Nanobody design against a Chondromyces apiculatus STAS/SEC14 domain-containing protein

The target was a STAS/SEC14 domain-containing protein from Chondromyces apiculatus. Its site comprised one face of a helix and the neighboring strands near the N-terminus.

Target sequence: MSGQVQIGRHLFAVEPPDVIRVVLHGDLSAEELRETLTFERILAAESGRVLLMLDASDLGHVGSEARKAINETTDIPFRGYAVYGASFHARLIFNMMILVRKLLMKGEEVPAIFCATEAEARRWIEARRVALDGGERIR

Starting nanobody: DVQLQASGGGSVQAGGSLRLSCVASQNISSLSGMGWYRQVPGSQRERVALILTRSSLYAGSVEGRFTISRDNAKNSIYLQMNNLKPEDSAVYYCRAYSRGSYWGQGTQVTVSS

Predicted structure:
Amino acid sequence: MSGQVQIGRHLFAVEPPDVIRVVLHGDLSAEELRETLTFERILAAESGRVLLMLDASDLGHVGSEARKAINETTDIPFRGYAVYGASFHARLIFNMMILVRKLLMKGEEVPAIFCATEAEARRWIEARRVALDGGERIR
Amino acid sequence: DVQLQASGGGSVQAGGSLRLSCVASQNISSLSGMGWYRQVPGSQRERVALILTRSSLYAGSVEGRFTISRDNAKNSIYLQMNNLKPEDSAVYYCRAYSRGSYWGQGTQVTVSS
């Protein structure tokens, strides 16, 4: 995919208009996470929202400082998280981070799925995009 | 608020090179990032390149030909554009990111056959 960038061992790709795909390899440091968050902010300014697609199949350790970086995400317009390939441990970490962010956003919830494959994640993302595009169409 | 001054545009034959410069009014090491965008009449501005502290992202159409760089001491970023094509003709804009985003004025790049 043209336009990928490597951040540490992790791969970061923009799939226009609003999908950001991250492929995690090994441990995730706070500094690496903050760099990805900066890209997400910049790209969200162009699209107005972020649908985050995470390949967690090769994720290693996520330290306490990286987990605390969730406090720095309240200005990012996440509208969906699709995580695939996560181990049980990784799923617990991501669920904790999602919960903390929800509390910081005064209970505003971002839909999420944990699934086995990229194909499942892509189907979920497409369905999520359809819902968002129809969301204010009432009465 | 960040003021940006872009320069270095001009006319060049296909296959040639140009270097764009963008000077920021504040210390760029305190910014979240900077980048170059371009626009042809009738189209939206398209992202050409972004530069952050440790990484850069390029549009696929310019990868391998364009290089973004920064010089913190001069509060500047640069876009080295090599092997220019007529399709690269556009107005090029510098952009900076902080709490919001800020644009510089454009600089025209014209690539002739």

All structures and outcomes here came from computational prediction, and none was measured in a lab. Numbering runs sequentially along each chain, without an antibody scheme. Each variant was made from, and compared with, the best design so far, called the incumbent.

In the starting model, the nanobody's CDR2 loop lay across target Glu35, Thr38, Phe39 and Ile42 on the helix and reached the strand at Gly3 to Val5. Nanobody framework residues Tyr37 and Arg47 made a hydrogen bond and a salt bridge, respectively, to target Glu46.

With Leu52Phe and Arg54His, both in CDR2, predicted binding was greatly reduced. Leu52 had rested on target Glu35, Thr38 and Phe39, while Arg54 had formed a salt bridge to target Glu31. The variant could not be placed reliably on the target, so neither the added bulk nor the lost charge could be singled out.

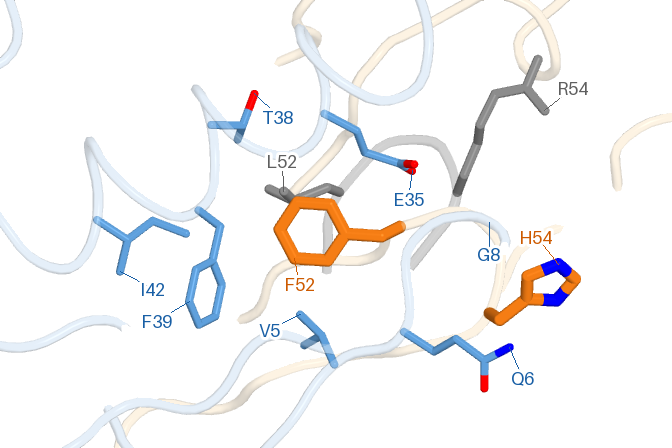
Leu52Phe and Arg54His are shown near target Glu35, Thr38, Phe39 and Ile42, with old side chains gray, new ones orange and target residues blue. Only one of the repeated predictions is pictured each time, with dashes for its possible hydrogen bonds; some don't hold up in repeat predictions, and the text doesn't count them.

Thr53Pro in CDR2 and Tyr97Phe in CDR3 left predicted binding essentially unchanged. Proline, like threonine, only grazed target Glu35. Phenylalanine lay against target Ile42 as tyrosine had, suggesting that this nonpolar contact did not need the hydroxyl. The starting design remained the incumbent.

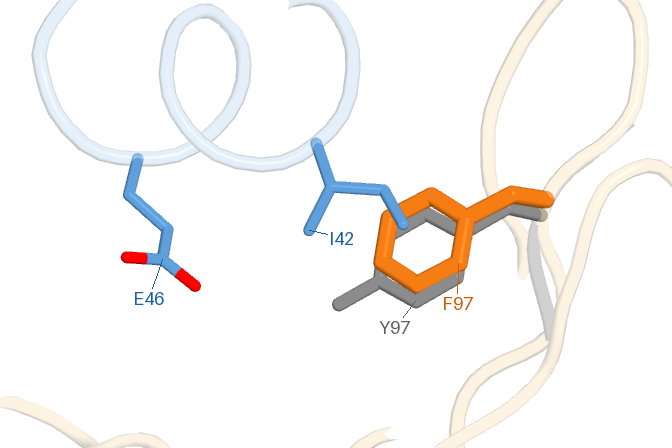
Tyr97Phe is shown beside target Ile42 and Glu46.

The CDR2 combination Leu52Ile, Ser55Trp and Tyr58Leu was a far poorer predicted binder, with no dependable pose. Ser55 had hydrogen-bonded to target Glu35 and touched Phe39, whereas Tyr58 had only brushed target Gly3. A bulky indole may have crowded the serine's space, though the reshaped side chain at 52 could also have contributed.

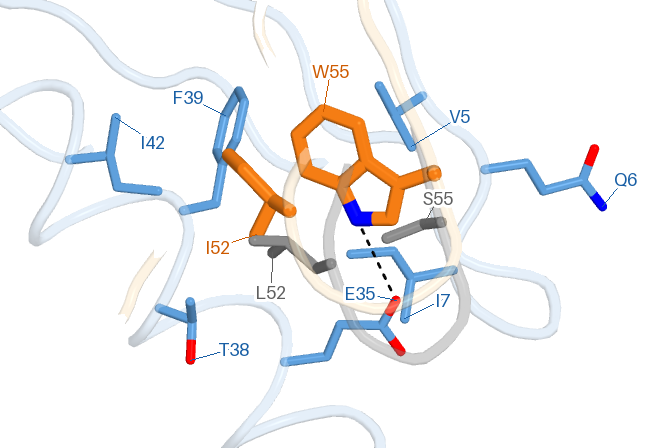
Ser55Trp and Leu52Ile are shown near target Val5, Glu35, Thr38 and Phe39.

Leu50Gly and Leu57His, also in CDR2, lowered predicted affinity sharply and left the binding mode uncertain. Leu50 had covered target Phe39 and Ile42, and Leu57 had spanned Phe39 and the target strand. Removing one side chain and making the other more polar probably left this hydrophobic patch poorly covered.

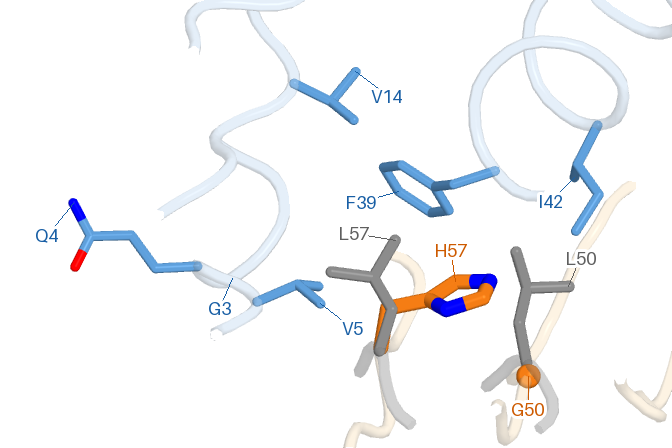
Leu57His and Leu50Gly are shown near target Val5, Phe39 and Ile42.

Thr53Pro with Leu57Ile was computed to be unfavorable. Ile57 kept target Val5 and Phe39 and reached Met1, but lost Gly3 and Gln4. Nearby, nanobody Leu52 came off target Thr38. Since the proline had appeared in a neutral variant, the likelier cause was isoleucine, whose branch close to the backbone may have suited the strand less well.

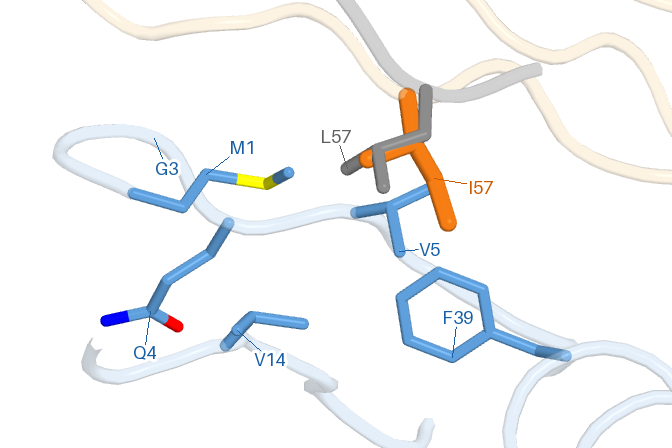
Leu57Ile is shown with target Met1, Gly3, Gln4, Val5 and Phe39.

For Leu52Phe with Ser55Thr, predicted affinity was much lower, and no convincing complex emerged. Both original residues had contacted target Glu35 and Phe39. Threonine retains a hydroxyl, but enlarging two neighbors together may have overfilled their shared space.

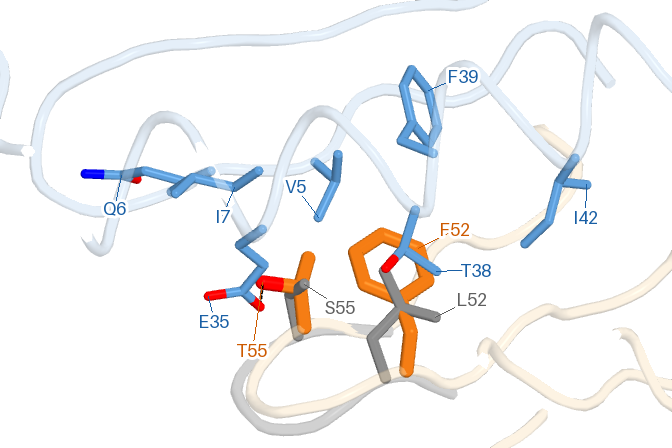
Leu52Phe and Ser55Thr are shown near target Val5, Glu35, Thr38 and Phe39.

Leu52Ile, Thr53Asn and Leu57Asn together reduced predicted binding severely. Both leucines had lain on target Phe39, while Thr53 had made little contact. A polar amide at 57 was plausibly a poor partner for target Val5 and Phe39, but without a trustworthy pose the mutations could not be separated.

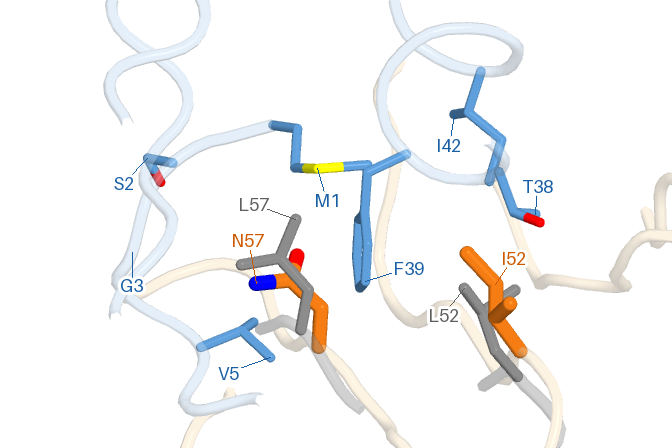
Leu57Asn and Leu52Ile are shown near target Val5, Thr38, Phe39 and Ile42.

Predicted affinity decreased steeply with Leu52Pro and the CDR3 mutation Arg95Lys, and the pose became uncertain. Arg95 had only skimmed target Ala45 and Glu46, and lysine kept its charge. Proline was the more likely cause, since it both shortened a side chain lying on the target helix and constrained the CDR2 backbone.

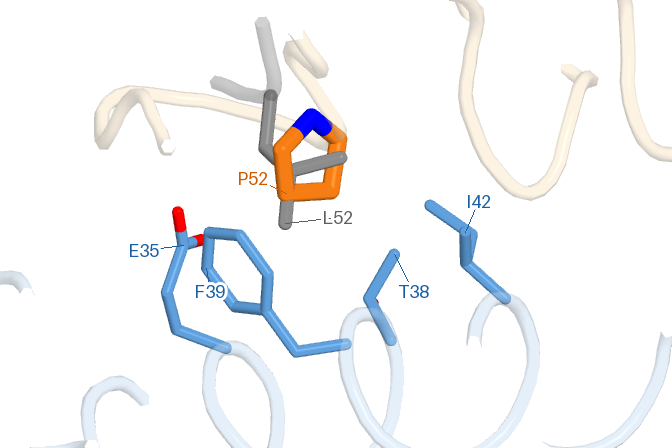
Leu52Pro is shown against target Glu35, Thr38, Phe39 and Ile42.

Thr53Arg with Tyr97Phe improved predicted binding, and this variant became the incumbent. Phe97 stayed on target Ile42, and Arg53 made only glancing contact with target Glu35. The neutral variant with Pro53 had also carried Phe97, which pointed to the arginine. Attraction to the acidic helix was a plausible reason, although the contacts did not show it.

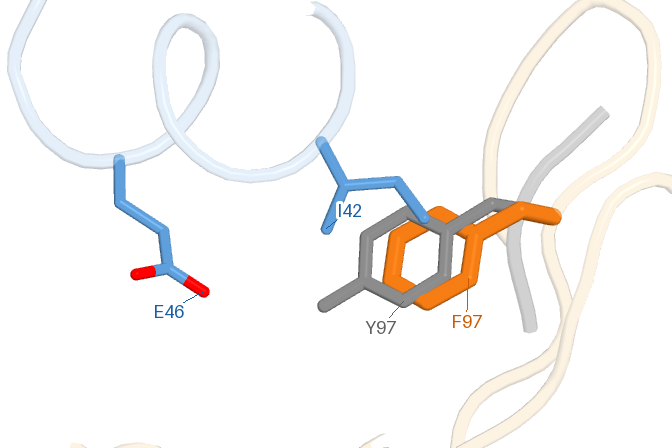
Tyr97Phe is shown next to target Ile42 and Glu46.

Leu52Phe and Arg54His, applied to this incumbent, again gave a much poorer predicted binder with no settled pose. Leu52 had still been lying on the target helix, and Arg54 had touched target Glu31 and made a backbone hydrogen bond to Glu35. Having Arg53 next door did not compensate.

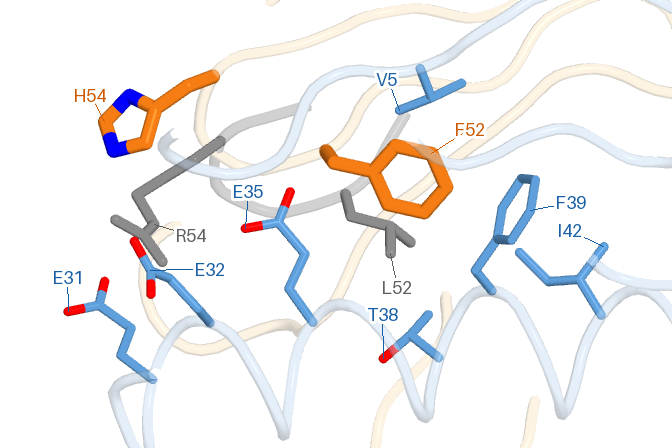
Leu52Phe and Arg54His are shown near target Glu31, Glu35, Thr38 and Phe39.

Ser32Leu in CDR1, paired with Leu52Phe, increased predicted affinity, and both were carried forward. Ser32 had hardly reached target Thr38, whereas leucine leaned on target Arg41. Phe52 kept the old leucine's contacts and added target Ile42. Nanobody Arg53 now formed salt bridges to target Glu31 and Glu35, while Ser55 left target Phe39. Given the earlier losses with Phe52, its value appeared to depend on the accompanying residues.

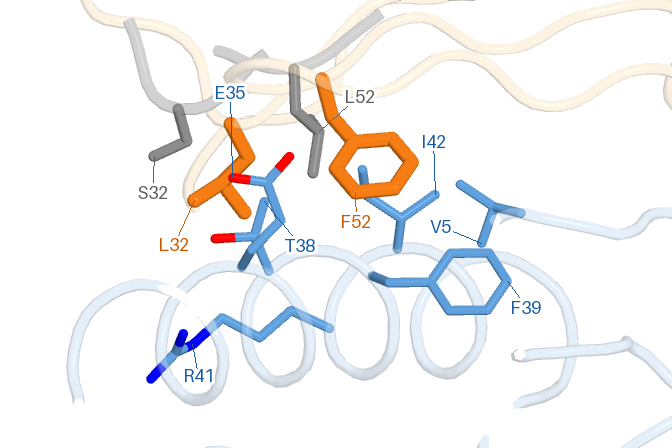
Leu52Phe and Ser32Leu are shown with target Thr38, Phe39, Arg41 and Ile42.

Leu50Gly, Arg53Phe and Leu57Gly were computed to be strongly unfavorable, yielding no credible pose. The glycines removed side chains from target Ile42, Phe39 and the strand, and phenylalanine could not replace the salt bridges of Arg53. Any of these losses could have mattered.

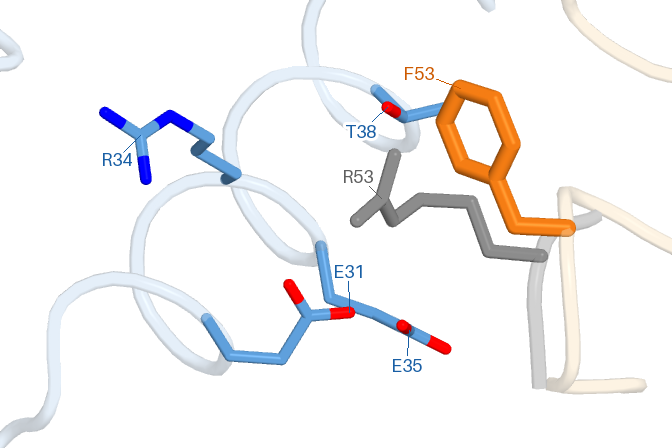
Arg53Phe is shown near target Glu31, Arg34, Glu35 and Thr38, with the variant laid onto the earlier design's pose.

With Leu32Asp and Leu50Tyr, predicted affinity was far lower. Asp32 touched target Thr38 in place of Arg41, so the opposite charges did not pair. Tyr50 still met target Ile42, but the nanobody shifted, and Arg53 lost its salt bridge to target Glu31. Either a carboxylate near the acidic helix or the larger ring at 50 may have displaced it.

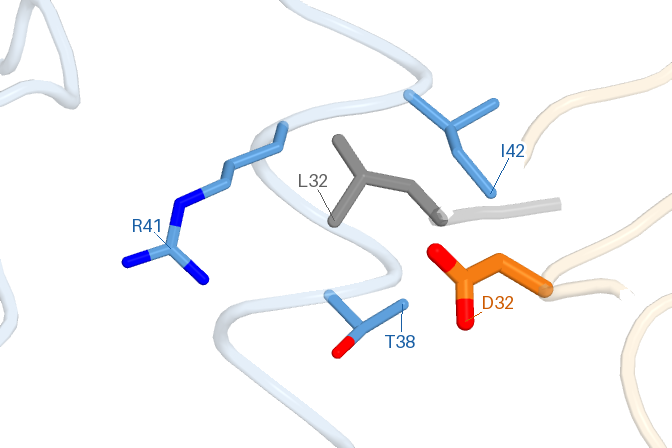
Leu32Asp is shown with target Thr38, Arg41 and Ile42.

Arg54His, Arg95Lys and Phe97Glu produced a better predicted binder, which became the incumbent. His54 and Lys95 had no persistent target contacts, and Glu97 kept target Ile42 but lost Ala45. The nanobody moved: Leu32 went from target Arg41 to Glu35, Tyr37 let go of target Glu46, and Arg47 gained target Met1 and a hydrogen bond to the Ile42 backbone. The benefit may have come from this new seating, since the mutated residues' own contacts did not explain it.

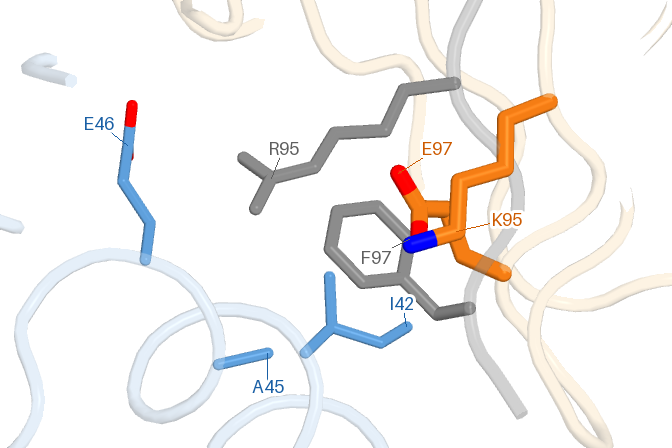
Phe97Glu and Arg95Lys are shown near target Ile42, Ala45 and Glu46.

Predicted binding was reduced by His54Arg, Leu57Trp and Glu97Phe. The two reversions accompanied another shift, which restored older contacts, including nanobody Tyr37 with target Glu46. Trp57 hydrogen-bonded to the backbone of target Gly3 and kept Val5 and Phe39, but lost Met1, Ser2 and Val14. The reversions, the larger ring or both may have undone the more favorable seating.

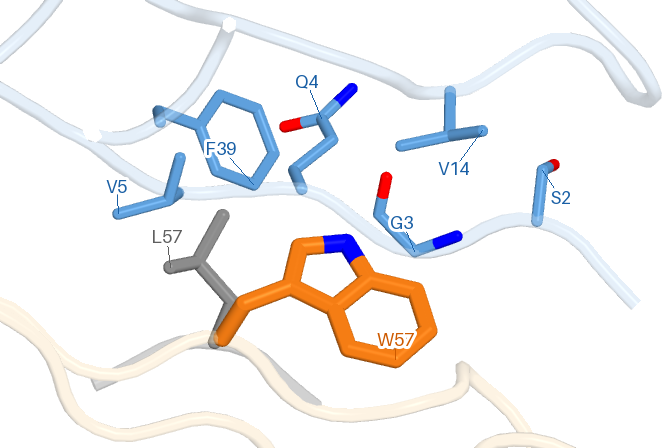
Leu57Trp is shown with target Gly3, Gln4, Val5 and Phe39, with the old binder laid onto the new pose.

Leu50Gly, Arg53Lys and Leu57Ile caused a large decrease in predicted affinity, with no reliable placement. Lysine preserved the charge that had paired with target Glu35. Glycine, however, removed a side chain from target Ile42, and isoleucine reshaped the one nestled between the strands and Phe39. Disrupted hydrophobic packing seemed the likelier explanation.

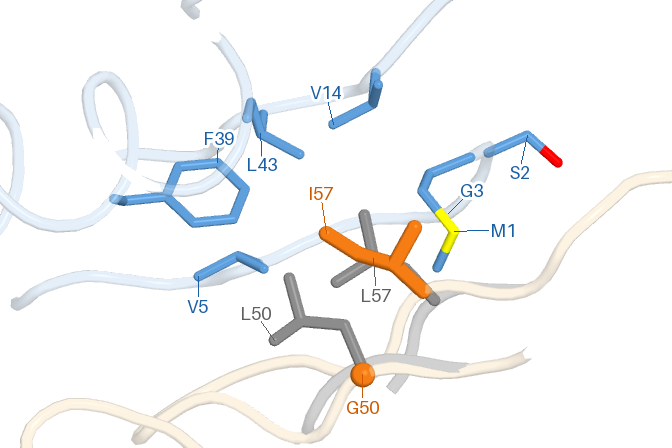
Leu57Ile and Leu50Gly are shown near target Met1, Val5, Val14 and Phe39, with the variant laid onto the earlier design's pose.

The best design overall carried Ser32Leu, Leu52Phe, Thr53Arg, Arg54His, Arg95Lys and Tyr97Glu. It was a far better predicted binder than the start, with a confidently modelled interface.

Final nanobody: DVQLQASGGGSVQAGGSLRLSCVASQNISSLLGMGWYRQVPGSQRERVALIFRHSSLYAGSVEGRFTISRDNAKNSIYLQMNNLKPEDSAVYYCKAESRGSYWGQGTQVTVSS

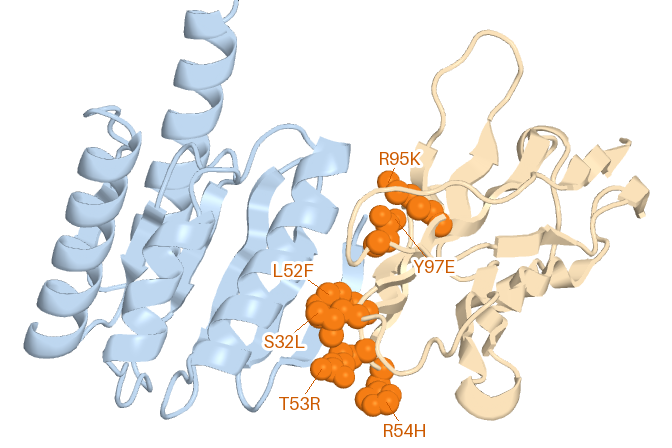
The whole final complex is shown with the target pale blue, the nanobody pale orange and side chains that differ from the start as orange spheres.

For this target, the predictions favored hydrophobic CDR2 side chains over the helix and adjoining strands. Nanobody Leu50 covered target Ile42, Phe52 spanned target Val5, Ile7, Thr38, Phe39 and Ile42, and Leu57 linked target Phe39 to the N-terminal residues and Val14. Phe52 was favored only alongside Leu32, which ended up on target Glu35 and Thr38. Around this core, the predictions favored positive charges facing the helix glutamates, with nanobody Arg53 on target Glu35 and Arg47 on target Glu46. Nanobody Glu63 and the Tyr58 backbone added hydrogen bonds to target Ser2, while position 97 accepted aromatic or acidic side chains against target Ile42.

The predictions argued against replacing Leu50 or Leu57, enlarging Ser55, or putting isoleucine or proline at 52 or aspartate at 32. Every variant doing so lost predicted affinity, although each of these mutations was tried only in combination with others.